Fitting a nanobody to a Trichuris dynein light chain

How does a binder grip a mostly helical surface where acidic side chains lie beside greasy ones? Carboxylates need polar partners to replace the water they lose, while hydrocarbon needs close packing. Our target is a dynein light chain from Trichuris, and our binder is a nanobody. All structures and binding effects here are computed; none is measured.

Target: MCAARRFEVVCSPDMPEEMKLDALHSALEAIDSYTTAEDMTEHVKMFFDDVWTPSWCCIVGRRFHCSIPLDDYCFISVKLNDLTFLLFKSVR

Starting nanobody: DVQLQASGGGSVQAGGSLRLSCVASQNIADIYLMGWYRQVPGSQRERVALIRIDSTFYAGSVEGRFTISRDNAKNSIYLQMNNLKPEDSAVYYCRAFKGGSYWGQGTQVTVSS

Computed backbone of the complex, before any changes:
Amino acid sequence: MCAARRFEVVCSPDMPEEMKLDALHSALEAIDSYTTAEDMTEHVKMFFDDVWTPSWCCIVGRRFHCSIPLDDYCFISVKLNDLTFLLFKSVR
Amino acid sequence: DVQLQASGGGSVQAGGSLRLSCVASQNIADIYLMGWYRQVPGSQRERVALIRIDSTFYAGSVEGRFTISRDNAKNSIYLQMNNLKPEDSAVYYCRAFKGGSYWGQGTQVTVSS
Repeated sequence: MCAARRFEVVCSPDMPEEMKLDALHSALEAIDSYTTAEDMTEHVKMFFDDVWTPSWCCIVGRRFHCSIPLDDYCFISVKLNDLTFLLFKSVR
Repeated sequence: DVQLQASGGGSVQAGGSLRLSCVASQNIADIYLMGWYRQVPGSQRERVALIRIDSTFYAGSVEGRFTISRDNAKNSIYLQMNNLKPEDSAVYYCRAFKGGSYWGQGTQVTVSS
């Protein structure tokens, strides 16, 4: 029996459950498919632009902090082991 | 890569029904997300319905009238379109997301008043 992957999802209020699942899935697919952060972020951003309408931004890293103005942006942060994917988009 | 074949389009009067089908070249149980989009000439393709393994999404303009479904045994997804309106007239495309995005050929839906 394989050990389950550890993940944490934090997001802005009222994000649909489907959007959170998509963030987790696309991040997992990116890690499994690519080795560079550039390719990983491009994969996740393109998936979200296609499914949830443009224009999403995506940052991936191991140790970073962010402050996001929730009046202007929505966000989803997915942590998979020691990598964090931050997706965000203007709500205006 | 995934090859998709869409069918089931046609002409119908307002209030009528059509069922679109999309057959995939590989096992759709391995495809996280599939869906239907539509396009009117001169406009961008718009999302109509999406299906994941255990959830669905619908555009507001079609919610309650359209139903997307998945049949893994036939490697197909479907779009049941009820109570059709002239504004539903468009070319309908199916799409699969697997490592990338794959599109089927369009099938024309024409709804006359």

Numbering is sequential along each chain, not by an antibody scheme. At the start, binder Tyr32 and Leu33 in CDR1 cover target Phe47, and Arg52 in CDR2 pairs with target Asp22. In CDR3, Arg95 and Phe97 meet target Asp50. Every edit is to the nanobody and is judged against the working design, the best so far.

1. The Leu50Asn + Arg52Asn + Gly99Thr variant is predicted to bind less tightly than the starting design. No reliable pose emerges. Leu50 and Gly99 only graze the target, so the likeliest cost is Arg52's salt bridge to target Asp22, which neutral asparagine cannot make.

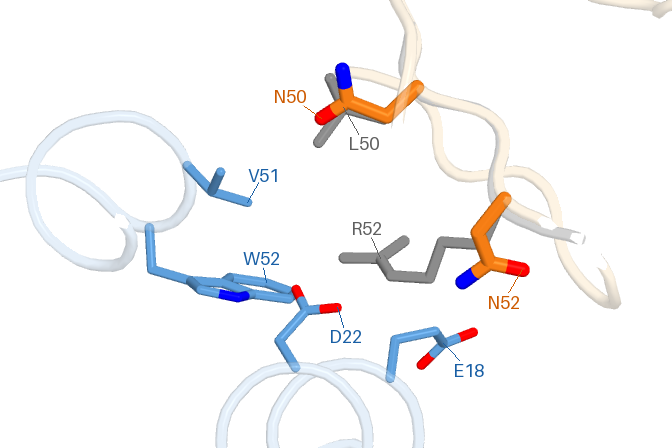
Arg52Asn and Leu50Asn laid onto the earlier pose near target Glu18, Asp22 and Val51, with old side chains gray, new ones orange and target residues blue. Dashes in these pictures mark polar contacts in a single prediction; the discussion ignores those that don't recur across predictions.

2. Once Tyr32Arg + Arg52Lys + Lys98Tyr is in the sequence, predicted affinity is lower. The pose is uncertain. Tyr32 normally hydrogen-bonds to target Asp22 and packs against His25 and Phe47; flexible arginine may be a poor substitute for that ring.

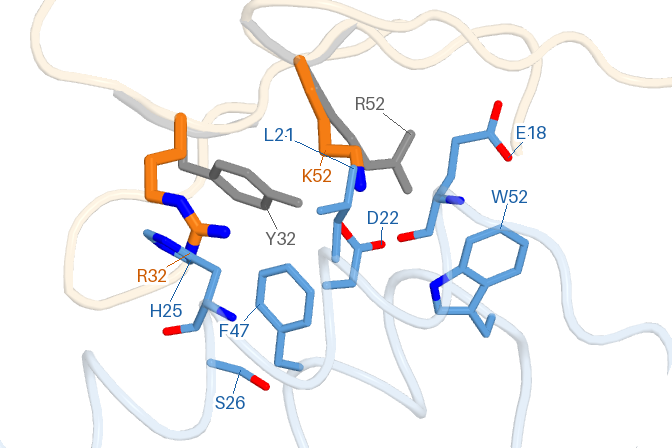
Tyr32Arg and Arg52Lys laid onto the earlier pose near target Asp22, His25 and Phe47.

3. The predicted change in binding for Leu33Phe + Arg52Leu + Phe97Ser is a decrease. Again the model cannot place the binder confidently. Losing both the charge facing target Asp22 and the CDR3 ring on target Phe47 may be responsible.

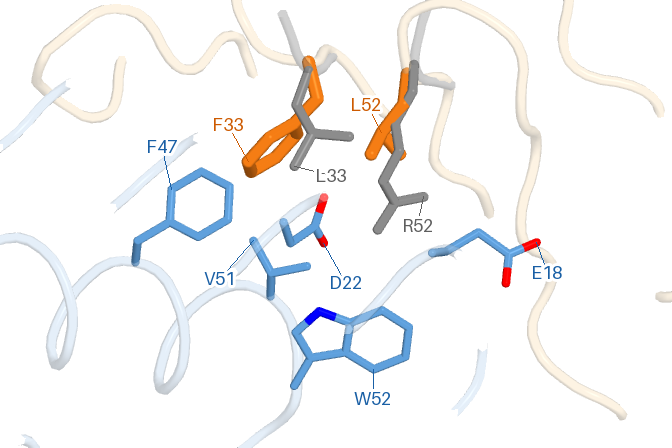
Arg52Leu and Leu33Phe laid onto the earlier pose near target Asp22, Phe47 and Val51.

4. Leu33Ile + Phe97Trp + Ser101Arg seems to help predicted binding, and becomes the working design. Ile33 keeps leucine's packing on target Phe47 and Val51. Trp97 extends phenylalanine's coverage to Val51 and hydrogen-bonds to Asp50, a plausible fit for a mixed surface. Arg101 reaches target Met46, while binder Arg52 and Ser55 gain polar bonds to target Glu18. The three edits share the credit.

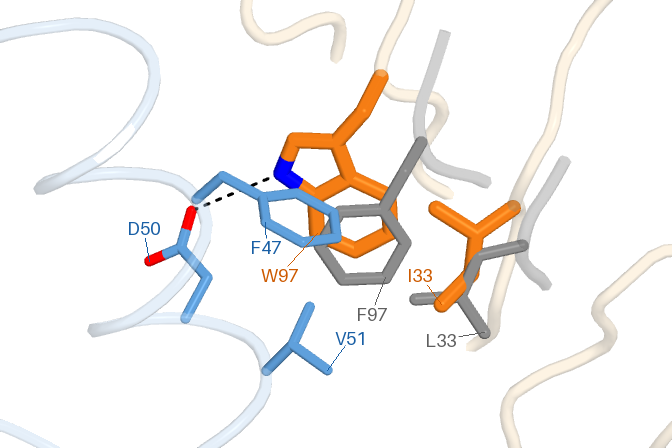
Phe97Trp and Leu33Ile beside target Phe47, Asp50 and Val51.

5. The Ile33Leu + Leu50Lys + Ser55Leu variant is expected to bind far less tightly than the working design. Its pose is unresolved. Leucine served at 33 before, so suspicion falls on a charge beside target Val51 and the loss of Ser55's hydroxyl for target Glu18.

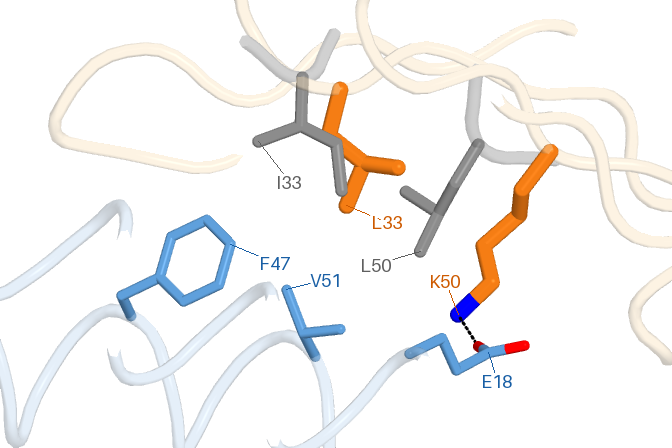
Ile33Leu and Leu50Lys near target Glu18, Phe47 and Val51.

6. With Arg52Tyr + Ser55His + Arg95Gln in place, computed affinity is much lower. No dependable pose remains. The two arginines supplied salt bridges to target Glu18, Asp22 and Asp50, and neutral replacements probably leave those acids poorly compensated.

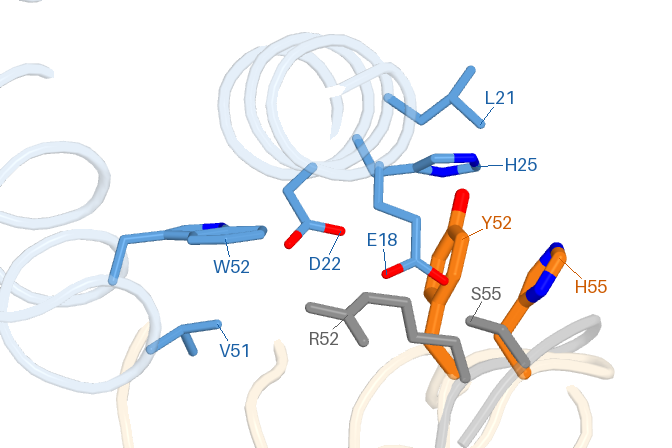
Arg52Tyr and Ser55His laid onto the earlier pose near target Glu18 and Asp22.

7. For Asp54Gly + Phe57Glu + Gly99His, the modelled change in binding is an increase, and all three carry forward. Gly99 offered backbone hydrogen bonds to target Glu29 and Tyr34; His99 packs on target Ser33, and binder Lys98 gains a salt bridge to Glu29. Gly54 makes no lasting contact, and Glu57 sits near the like-charged target Glu18, so contacts suggest a benefit only in CDR3.

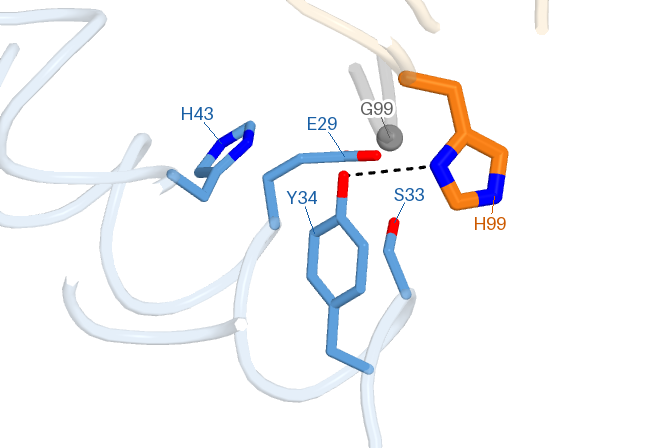
Gly99His beside target Glu29, Ser33 and Tyr34.

8. Tyr32Phe + Ser55Gly + Arg101Thr appears to hurt predicted binding badly. The model settles on no pose. The edits remove hydroxyls bonded to target Asp22 and Glu18, plus a salt bridge Arg101 now makes to target Glu42. Any of these could matter.

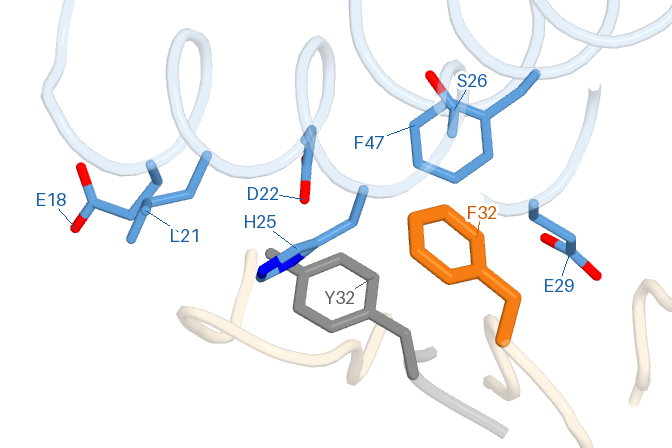
Tyr32Phe near target Asp22, His25 and Phe47.

9. The Leu50Gly + Arg52Leu + Ser55Asp variant is predicted to bind less tightly. The nanobody docks differently, with Leu52 on target Phe7, Leu21 and Leu24, and Asp55 on Phe7. Swapping a cation for hydrocarbon and adding an acid presumably makes CDR2 unsuited to target Glu18 and Asp22.

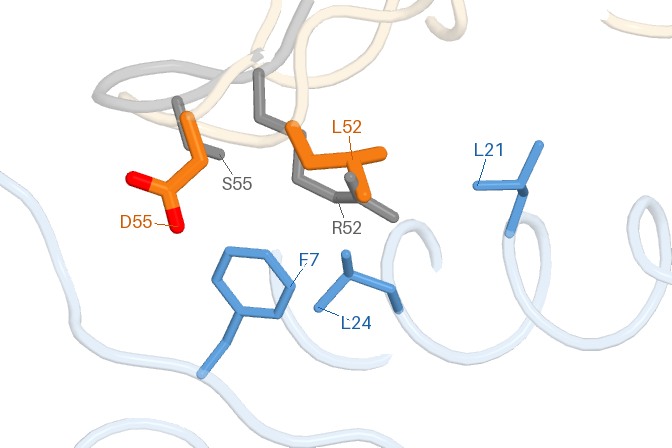
Arg52Leu and Ser55Asp near target Phe7, Leu21 and Leu24, with the old binder laid onto the new pose.

10. Once Ile28Thr + Tyr58Leu + Lys98His is in the sequence, predicted affinity is higher, giving a new working design. Positions 28 and 58 have no lasting target contact before or after, and His98 gives up lysine's salt bridge to target Glu29. However, His99 now packs on Glu29 and bonds to it through the backbone, and Arg101 pairs with target Asp50. This rearrangement may explain the gain.

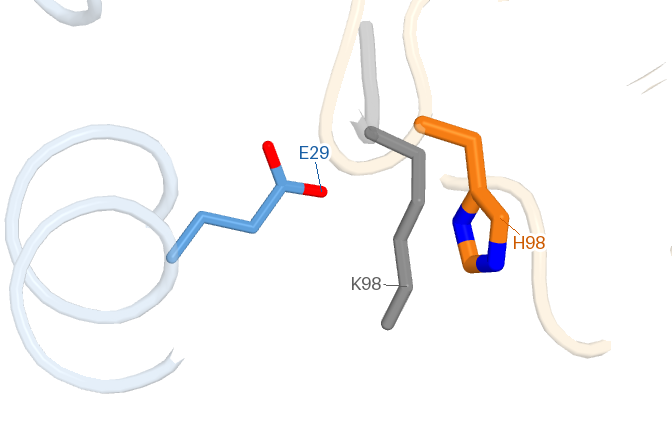
Lys98His beside target Glu29.

11. The computed binding change for His98Met + Gly100Lys + Arg101Asn is a large decrease. Met98 and Lys100 offer little contact, like their predecessors. Asn101 merely brushes target Asp50, where arginine made a salt bridge while packing on Met46, so lost reach and charge are likely causes. His99 also loses a hydrogen bond to target Ser33.

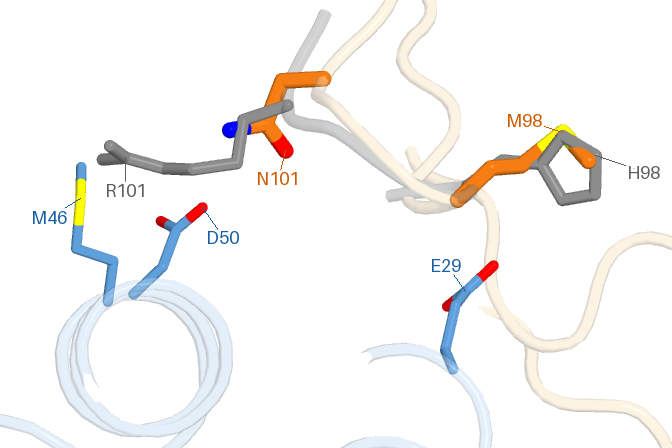
Arg101Asn and His98Met near target Glu29, Met46 and Asp50.

12. Tyr32Trp + Leu50Phe + Arg52Phe seems to harm modelled binding greatly. No trustworthy pose is found. The added rings may crowd the interface, and they replace the hydroxyl and cation that served target Asp22.

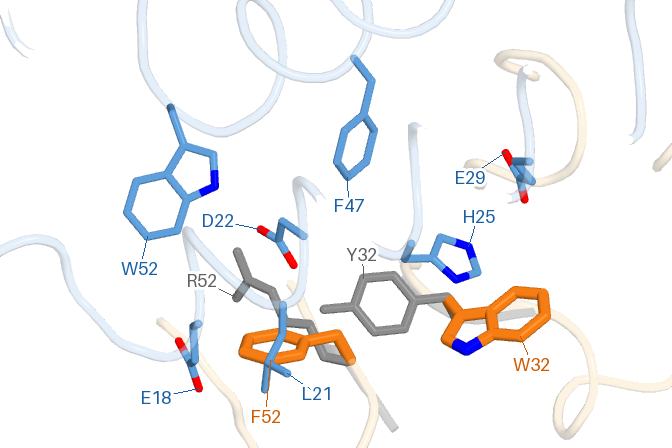
Tyr32Trp and Arg52Phe laid onto the earlier pose near target Glu18, Asp22 and His25.

13. The Ser55Ala + Gly100Phe + Arg101Phe variant is expected to bind far less tightly. Ala55 loses the hydrogen bond to target Glu18, and Phe100 only skims target Tyr34. Phe101 packs on target Phe47 and Asp50 but cannot form a salt bridge. Extra packing apparently does not repay the polar losses.

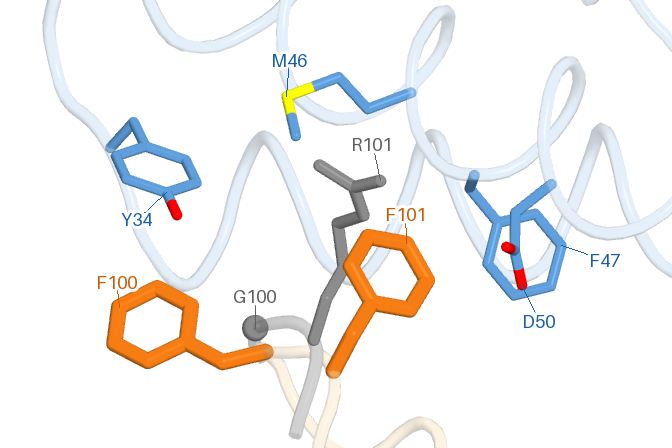
Arg101Phe and Gly100Phe near target Tyr34, Phe47 and Asp50.

14. With Arg52Lys + His99Trp + Gly100Arg in place, predicted affinity is much lower. Lys52 keeps both salt bridges, and Arg100 gains one to target Glu42. Yet the pose shifts: Trp99 loses histidine's hold on target Glu29 and Ser33, and Arg101 leaves target Met46 and Asp50. The larger CDR3 side chains may be the trouble.

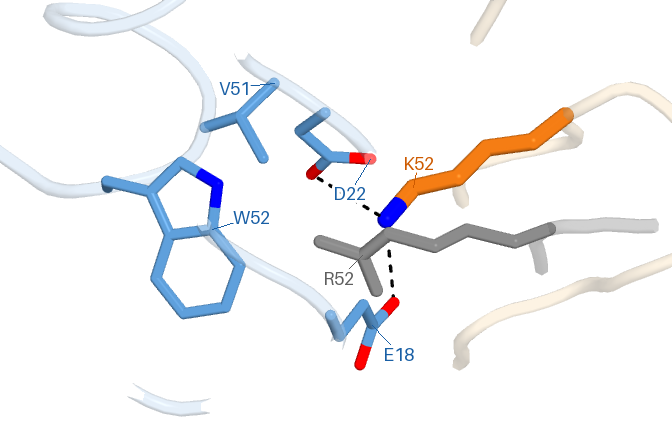
Arg52Lys beside target Glu18 and Asp22.

15. For Ile33Leu + Trp97Tyr + His99Gly, the predicted change in binding is a decrease. Leu33 and Tyr97 keep their predecessors' contacts, including the hydrogen bond to target Asp50. Gly99 retains the backbone bond to target Glu29 but loses the packing there and the bond to Ser33, which suggests that histidine's side chain contributes.

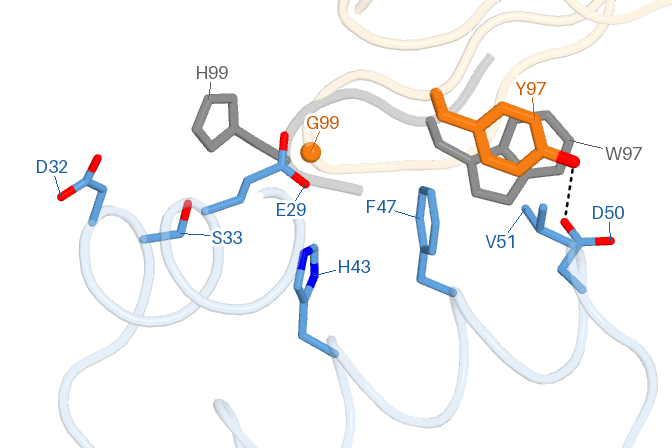
Trp97Tyr and His99Gly near target Glu29, Ser33, Phe47 and Asp50.

16. Arg52Tyr + Ser55Val + His98Val appears to hurt computed binding severely. As in step 9, the pose changes: Tyr52 lies on target Phe7 and Leu24, and Val55 on Phe7. This greasy patch seems a poor exchange for the polar bonds to target Glu18 and Asp22.

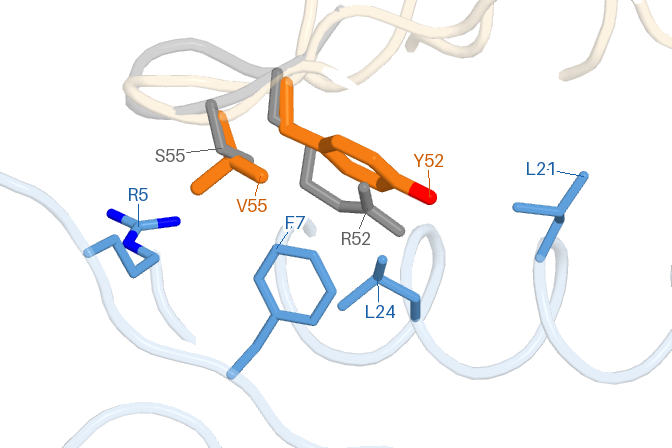
Arg52Tyr and Ser55Val near target Phe7 and Leu24, with the old binder laid onto the new pose.

17. The Tyr32Leu + Leu50Lys + Arg95Lys variant is predicted to bind far less tightly. Its placement is uncertain. Leucine cannot hydrogen-bond to target Asp22, and lysine, though positive, may not reproduce Arg95's fit against target Asp50.

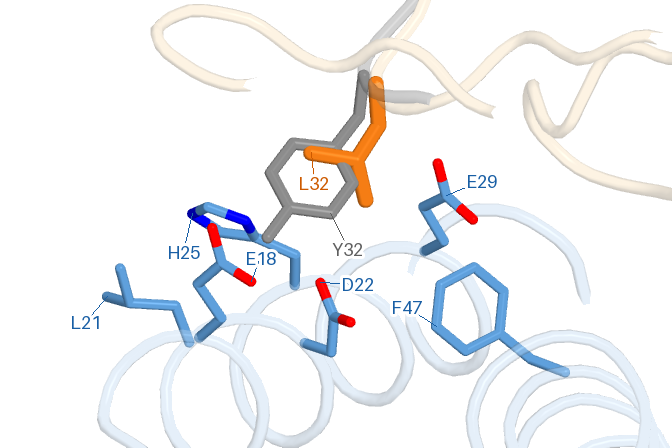
Tyr32Leu near target Asp22, His25 and Phe47.

18. Once Tyr32Asn + Ile33Met + Ser55Lys is in the sequence, expected affinity is much lower. No convincing pose appears. Asparagine lacks tyrosine's reach and ring for target Asp22 and His25, and lysine may be too long for serine's place beside target Glu18.

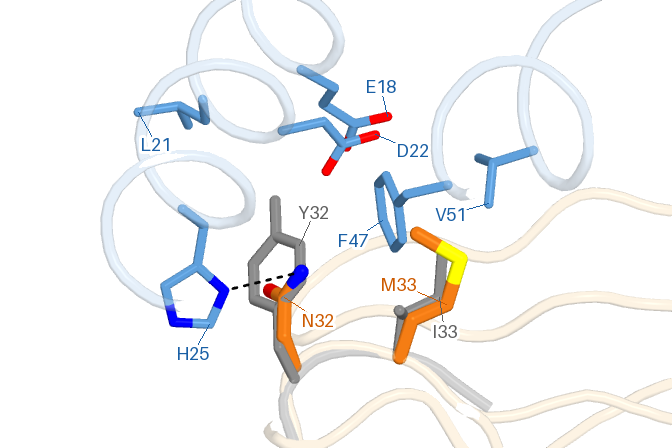
Tyr32Asn and Ile33Met near target Asp22, His25, Phe47 and Val51.

The best design overall is that of step 10, which also carries the edits of steps 4 and 7. It is predicted to bind far more tightly than the start, with moderate confidence in its interface.

Final nanobody: DVQLQASGGGSVQAGGSLRLSCVASQNTADIYIMGWYRQVPGSQRERVALIRIGSTELAGSVEGRFTISRDNAKNSIYLQMNNLKPEDSAVYYCRAWHHGRYWGQGTQVTVSS

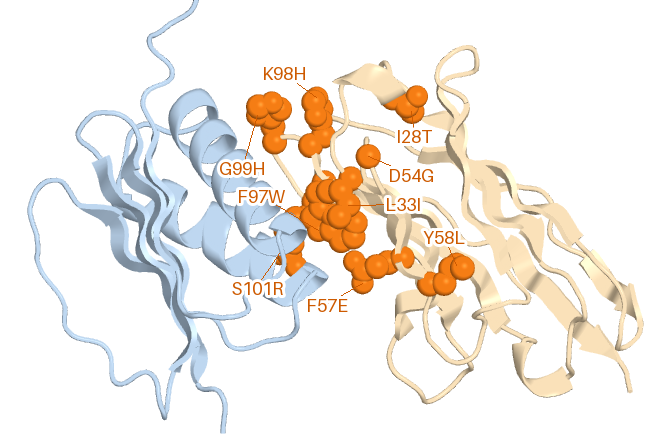
The final complex, with the target pale blue, the binder pale orange and side chains that differ from the start as orange spheres.

What does this target want? The predictions favor hydrophobic cover for its Phe47 and Val51, supplied by binder Ile33 and Trp97, surrounded by partners for its acids. Binder Arg52 bridges target Glu18 and Asp22, supported by a small hydroxyl at 55 and a tyrosine at 32. Target Asp50 takes long cations at 95 and 101 and a hydrogen bond from the ring at 97. Binder His99 suits the edge at target Glu29 and Ser33.

The predictions argue against replacing Tyr32 or Ser55, removing the charge at 52, 95 or 101, or adding bulk at Gly100. Since edits always come in threes here, these preferences are inferences from recurring patterns.